The target was a putative thioredoxin from Lysobacter: MNDGSHPRFFWQFPMRPIREKGLAEALPDDGRLRILFLWGKDCPNCDIAKGQILLTPERFVWPDVDWMHDNVYEDPGMGTHFGLHGIPAFFVFRGAKKLGRISQWPGTDAFVAAIEKLRAAPAPLDSLQELQG

The starting nanobody, numbered sequentially along its chain, was: QVQLVESGGGLVQPGGSLRLSCAASGIISSIKAAGWYRQAPGKQRELVARSFSNGYTEYADSVKGRFTISRDNDKSTVYLQMNSLKPEDTAVYYCNIWPVPRRTGKVKSSWGQGTQVTVSS

Predicted complex (target, then binder):
Amino acid sequence: MNDGSHPRFFWQFPMRPIREKGLAEALPDDGRLRILFLWGKDCPNCDIAKGQILLTPERFVWPDVDWMHDNVYEDPGMGTHFGLHGIPAFFVFRGAKKLGRISQWPGTDAFVAAIEKLRAAPAPLDSLQELQG
Amino acid sequence: QVQLVESGGGLVQPGGSLRLSCAASGIISSIKAAGWYRQAPGKQRELVARSFSNGYTEYADSVKGRFTISRDNDKSTVYLQMNSLKPEDTAVYYCNIWPVPRRTGKVKSSWGQGTQVTVSS
Repeated sequence: MNDGSHPRFFWQFPMRPIREKGLAEALPDDGRLRILFLWGKDCPNCDIAKGQILLTPERFVWPDVDWMHDNVYEDPGMGTHFGLHGIPAFFVFRGAKKLGRISQWPGTDAFVAAIEKLRAAPAPLDSLQELQG
Repeated sequence: QVQLVESGGGLVQPGGSLRLSCAASGIISSIKAAGWYRQAPGKQRELVARSFSNGYTEYADSVKGRFTISRDNDKSTVYLQMNSLKPEDTAVYYCNIWPVPRRTGKVKSSWGQGTQVTVSS
């Protein structure tokens, strides 16, 4: 598994791989949040995200949240699916409903706060606040 | 918090089989992810097989079709069935578990002490 310049990230942190054609089946209506991490090789900001997650991985594991990932350079349909303009990107779902996205890595504290807000909100939540800019 | 005991390793001839067990003890409600990793002398620890709570499993390319990960939730035990063993499978095998936290934000993965698998002709 080639995960860019942060090798073995996906061995060390529990994210399941998915492809665009399997996305719908990965989003059952069971009340859980799902975070889809979209990344690619030769992505310095993806590598920063991976490194910061590995510094404090316990801060990114929640009982009611599942992590998924896709290498969009090996699965271009996923980028097309979301109209993706850059990586890293994190899309947050509850069932098939997209609650929002984080379009860049905002740092650990900001990322965790955004997810905690979604975990605490009554379902359905309208959108995730974008953290770019 | 979670204590892991691997067992089932040993010496086996090429083409043989072994079944590794990882018994988890301590206070856990369930397992978010569980995996088997191996480390041969002079090499980095590598993922062999991993099972997620939703039933998704993944395998290293080198073991696909030969190894099967499974779980017995009633016994809090994770298994690795290893068939058609080859000399290159020789390594210390480690179990790693990500438990579902009983309290918010306090989970770390746990590792066992390892069990030796030696495949020699």

All structures and effects described here were computed predictions, not measurements.

With Pro101→Leu in CDR3, the binder was predicted to outperform the starting design. Proline had rested against target Pro63, whereas leucine found no lasting partner. Nearby, however, binder Val107 gained contact with target Trp62 and Pro63, so removing the rigid proline may have let the loop settle more favorably. This candidate became the reference, the design on which further swaps were made and judged.

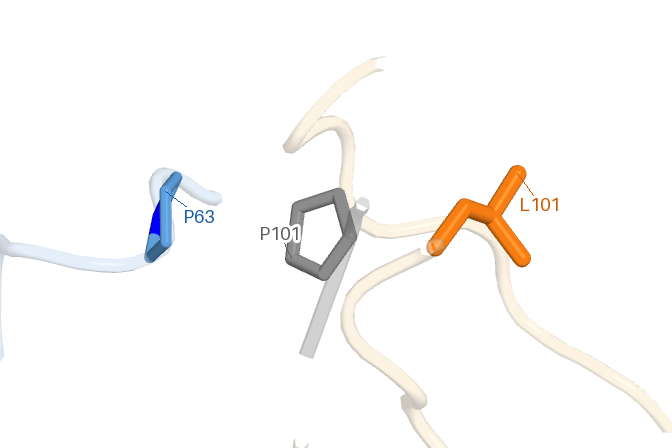
Pro101→Leu is shown near target Pro63, with the old side chain gray, the new one orange and the target blue. Dashes in these pictures mark polar contacts in a single prediction; the text follows the consensus of the predictions, so the two can differ.

Due to Asn54→Pro in CDR2 and Val107→Leu in CDR3, the modelled interaction was severely undermined. Position 54 was marginal to the interface before and after. Valine had lain against target Val61, Trp62 and Pro63, but leucine held none of them, and binder Lys32 and Glu46 also lost packing. Either a poor fit of the longer side chain or a proline-induced bend could have been responsible.

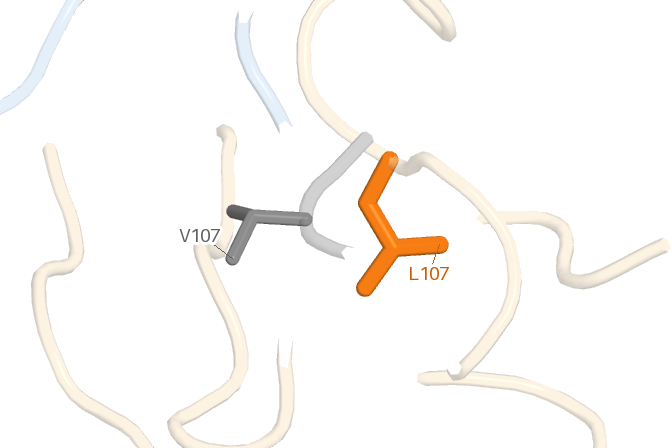
Val107→Leu is shown with the old binder laid onto the new pose and no target residue near enough to draw.

With Arg50→Ile in CDR2, predicted binding fell sharply. Arginine had hydrogen-bonded to the backbone of target Phe10, Trp11 and Phe13, a task suited to its long reach and multiple donors. Isoleucine has no side-chain donor and made no stable contact. New packing between binder Trp98 and target Phe13 evidently did not compensate.

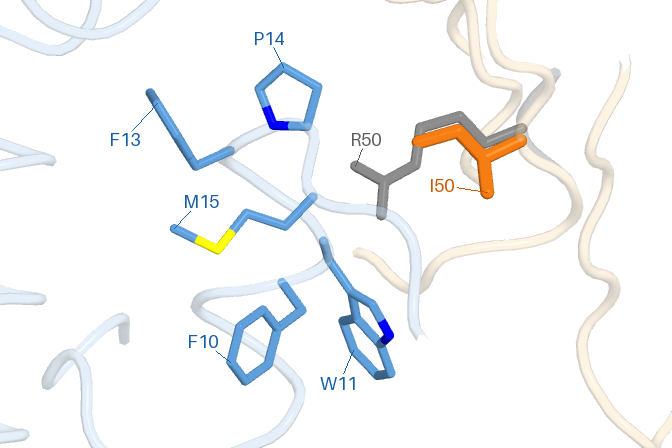
Arg50→Ile is shown with target Phe10, Trp11, Phe13, Pro14 and Met15.

Relative to the reference, Phe52→Ile and Tyr56→Ser in CDR2 made the predicted interaction weaker. The two rings had covered the target loop from Pro14 to Pro17. Isoleucine kept Pro14 and Met15 but lost Arg16, while serine kept Arg16 but lost Pro17. Other binder residues picked up contacts along this loop, yet these apparently could not replace the aromatic pair.

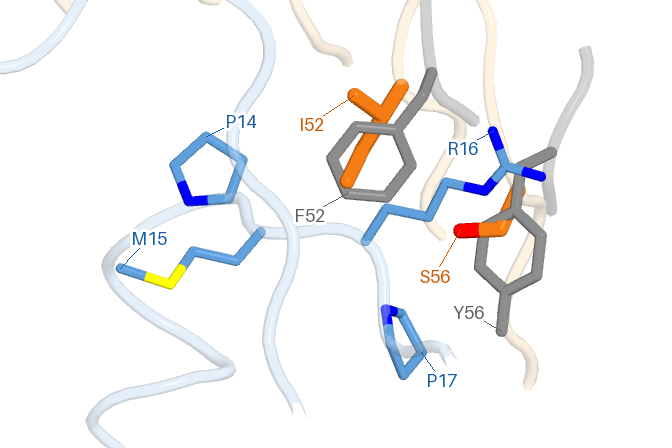
Phe52→Ile and Tyr56→Ser are shown along target Pro14, Met15, Arg16 and Pro17.

Carrying Arg50→Ile and Val107→Thr, the next candidate was predicted to underperform the reference by a wide margin. The backbone hydrogen bonds from position 50 vanished again. Threonine, shaped like valine but more polar, retained target Val61 and let go of Trp62 and Pro63. Since Arg50→Ile had been very damaging alone, the cost of the threonine could not be separated.

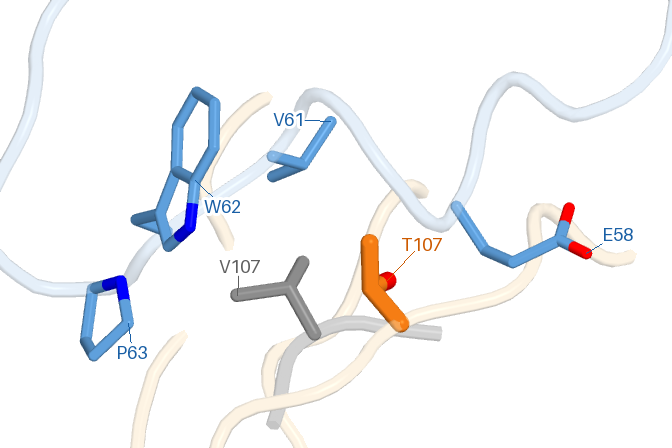
Val107→Thr is shown with target Glu58, Val61, Trp62 and Pro63.

Arg50→Gln, together with Gly105→Arg in CDR3, undermined the computed interaction. Glutamine can donate hydrogen bonds, but it is shorter than arginine and only grazed target Phe10. Position 105 remained at the fringe of target Pro63 with either residue. The lost backbone bonds were therefore the likelier cause, although the swaps were not tested apart.

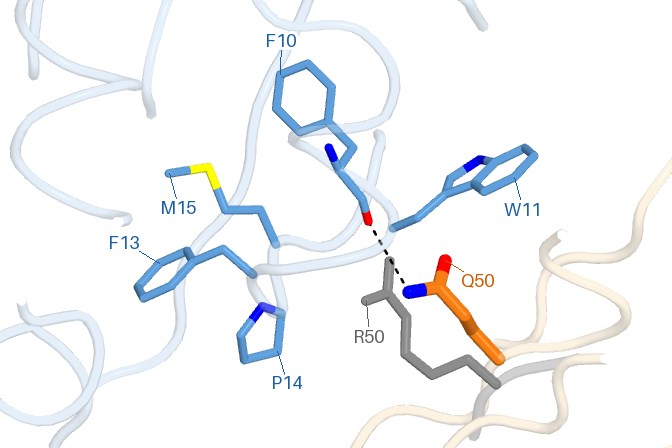
Arg50→Gln is shown beside target Phe10, Trp11 and Phe13.

With Arg50→Tyr alone, predicted binding dropped steeply. Tyrosine merely brushed target Pro14 and reproduced none of arginine's hydrogen bonds. Across the interface, binder Lys32 lost its packing against target Trp62, and binder Val107 lost both Trp62 and Pro63. A rigid ring tipped with a hydroxyl seemed a poor substitute for a flexible chain ending in a guanidinium group.

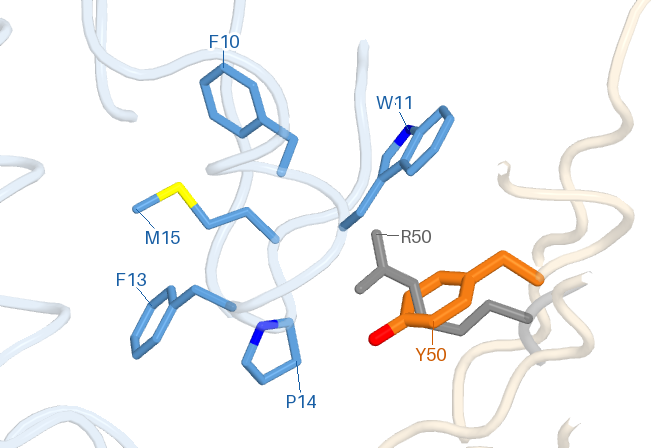
Arg50→Tyr is shown with target Phe10, Trp11, Phe13 and Pro14.

Compared with the reference, Asn54→Asp and Tyr56→Val made the modelled interaction neither appreciably stronger nor weaker. Aspartate turned a glancing contact with target Arg16 into a salt bridge. Valine stayed against Arg16 but gave up target Pro17, which binder Glu58 now touched. Gain and loss may have cancelled, and neither swap was kept.

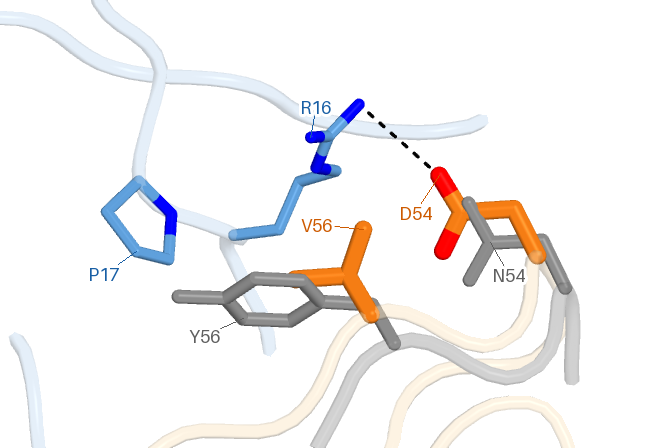
Asn54→Asp and Tyr56→Val are shown with target Arg16 and Pro17.

With Lys108→Gly and Ser109→Asn in CDR3, the binder was predicted to outperform the reference. Lys108 had leaned on target Glu58, while the backbone of Ser109 had hydrogen-bonded to it. Afterward, asparagine supplied the packing and glycine hardly reached the target, while binder Lys32 lost packing against target Trp62 and Pro63. These contacts did not explain the gain, though glycine may have eased the loop's conformation. Both swaps entered the reference.

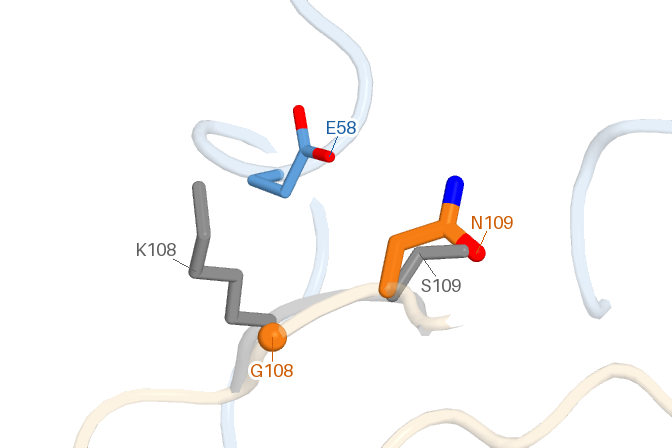
Lys108→Gly and Ser109→Asn are shown beside target Glu58.

Due to Lys32→Ile in CDR1 and Val107→Tyr, the predicted interaction was badly undermined. Lysine had touched target Val61, hydrogen-bonded to the backbone of Trp62, Pro63 and Val65, and formed a salt bridge with Asp66, albeit close to the like charge of target Arg32. Binder Val107 had covered target Val61 to Pro63. The candidate could not be placed reliably on the target, so its contacts were unknown, but altering both supports of one patch was plausibly too disruptive.

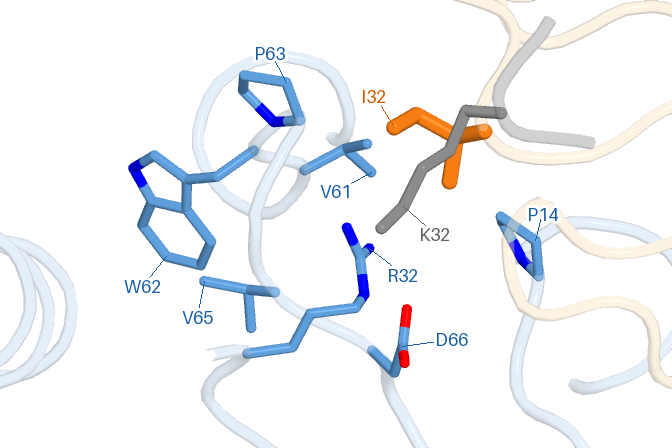
Lys32→Ile is shown with target Arg32, Val61, Trp62, Pro63, Val65 and Asp66.

With Lys32→Trp and the CDR2 swap Ser53→Gly in place, predicted binding rose. Tryptophan gave up the salt bridge but spread against target Pro14, Val61, Pro63 and Trp67, with hydrogen bonds to the backbone of Trp62 and Val65. It also removed a positive charge from beside target Arg32. Binder Ala33 and Arg50 gained contact with target Pro14, although Arg50 lost its bond to Phe13 and binder Trp98 left target Pro57 and Glu58. Position 53 had no persistent partner either way, so tryptophan was the likelier, though unproven, contributor. Both swaps were carried forward.

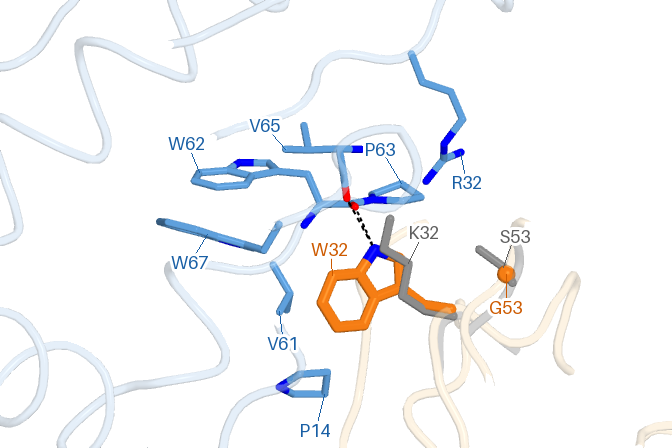
Lys32→Trp and Ser53→Gly are shown with target Pro14, Arg32, Val61, Trp62, Pro63, Val65 and Trp67.

Relative to this new reference, Trp32→Ile and the CDR2 swap Glu58→Met made the computed interaction much weaker. Of tryptophan's partners, isoleucine retained only target Pro63, and the backbone hydrogen bonds disappeared. Methionine settled against target Pro17, which the binder's glutamate had only skimmed. The loss probably arose at position 32, where a small branched side chain could not span the surface covered by the indole.

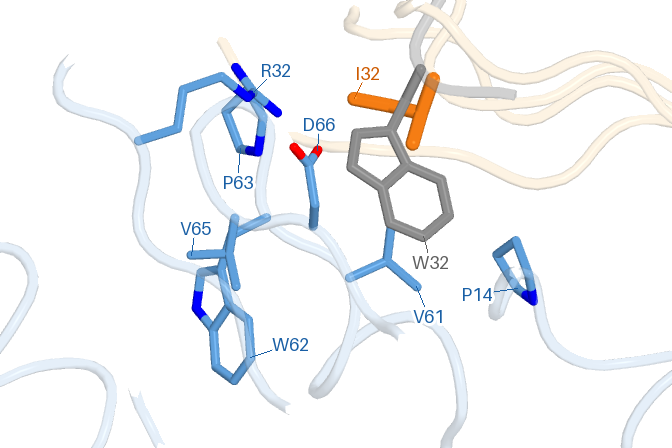
Trp32→Ile is shown with target Pro14, Val61, Trp62, Pro63 and Val65.

With Glu58→Asp and the CDR3 swap Val100→Gln, the binder was predicted to roughly match the reference. Aspartate touched target Met1, in place of glutamate's faint contacts with Met15 and Pro17. Glutamine lay against target Pro63 as valine had, while binder Val107 lost target Trp62. Both positions appeared to tolerate these swaps, but the reference was unchanged.

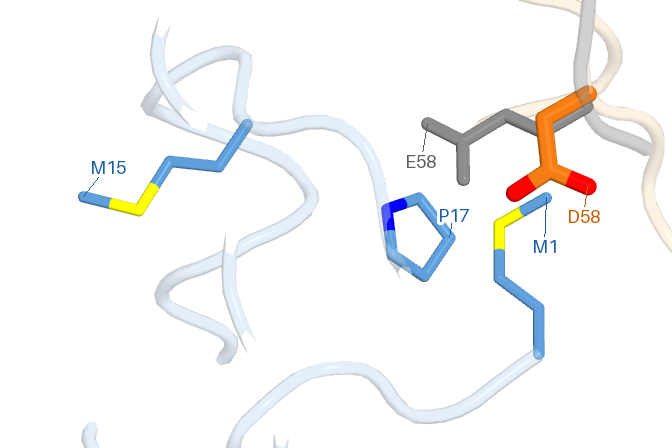
The binder's Glu58→Asp is shown with target Met1, Met15 and Pro17.

Owing to Trp32→Ile and Tyr56→Asp, the modelled interaction was greatly undermined. Isoleucine again held only target Pro63, and binder Ala33 and Arg50 lost target Pro14. Aspartate formed a salt bridge with target Arg16 but lacked tyrosine's contact with Pro17. The added charge pair did not rescue the candidate. Every design with Ile32 had fared very poorly, which implicated that residue, although it was never tried alone.

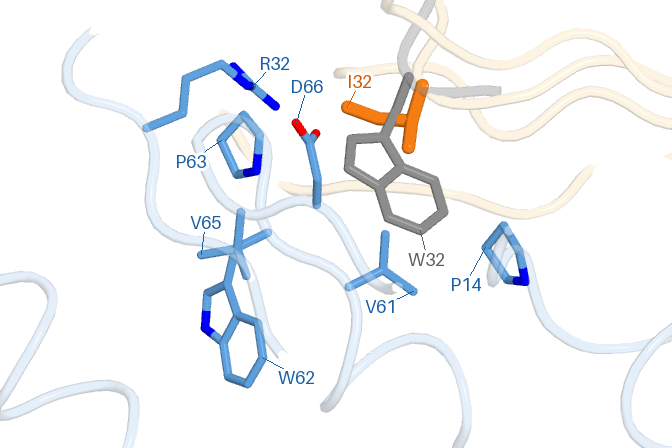
Trp32→Ile is shown amid target Pro14, Arg32, Val61, Pro63 and Asp66.

With Trp32→Tyr and Glu58→Asp in the binder, predicted binding stayed about level. Tyrosine preserved the packing against target Pro14, Val61 and Pro63 and the hydrogen bond to the Val65 backbone, while losing Trp67 and the bond to Trp62. Aspartate had no consistent partner. Another aromatic ring with a donor thus seemed able to do most of tryptophan's work. The swaps were not adopted.

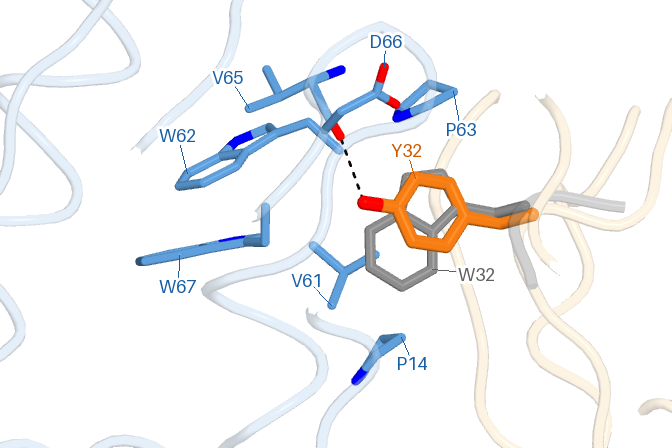
Trp32→Tyr is shown with target Pro14, Val61, Trp62, Pro63, Val65 and Trp67.

The best design combined Lys32→Trp, Ser53→Gly, Pro101→Leu, Lys108→Gly and Ser109→Asn. Its interface was modelled with confidence, and it was predicted to bind far better than the starting nanobody.

Its sequence was: QVQLVESGGGLVQPGGSLRLSCAASGIISSIWAAGWYRQAPGKQRELVARSFGNGYTEYADSVKGRFTISRDNDKSTVYLQMNSLKPEDTAVYYCNIWPVLRRTGKVGNSWGQGTQVTVSS

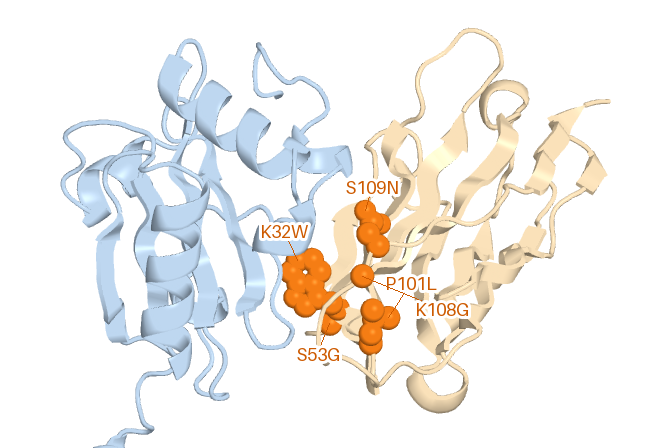
The whole final complex is shown with the target pale blue, the binder pale orange and the side chains that differ from the start as orange spheres.

Taken together, the predictions favored a binder that engaged two stretches of the target, Phe10 to Pro17 and Val61 to Trp67, through nonpolar packing and hydrogen bonds to exposed backbone. On the first, they favored arginine at binder position 50, bonding to the backbone of target Phe10 and Trp11. Candidates with isoleucine, glutamine or tyrosine there all lost ground. Binder Phe52 and Tyr56 covered the adjoining loop, although valine at 56 was tolerated alongside Asp54. Framework residues Tyr37, Glu46 and Leu47 surrounded target Trp11, and binder Trp98 touched target Pro14 and Val61, but none of these was varied.

On the second stretch, the predictions favored a large aromatic residue with a hydrogen-bond donor at binder position 32, either tryptophan or tyrosine, bridging target Pro14 to Val61 and Pro63. They also favored keeping binder Val107 against target Val61 to Pro63, within a CDR3 bearing Leu101 and the Gly108 and Asn109 pair, though Val107 was only ever replaced alongside another swap. The changes to avoid were removing Arg50, placing isoleucine at 32, shrinking both CDR2 aromatics together, and relying on a salt bridge to target Arg16 to make up for the loss of the ring at 32.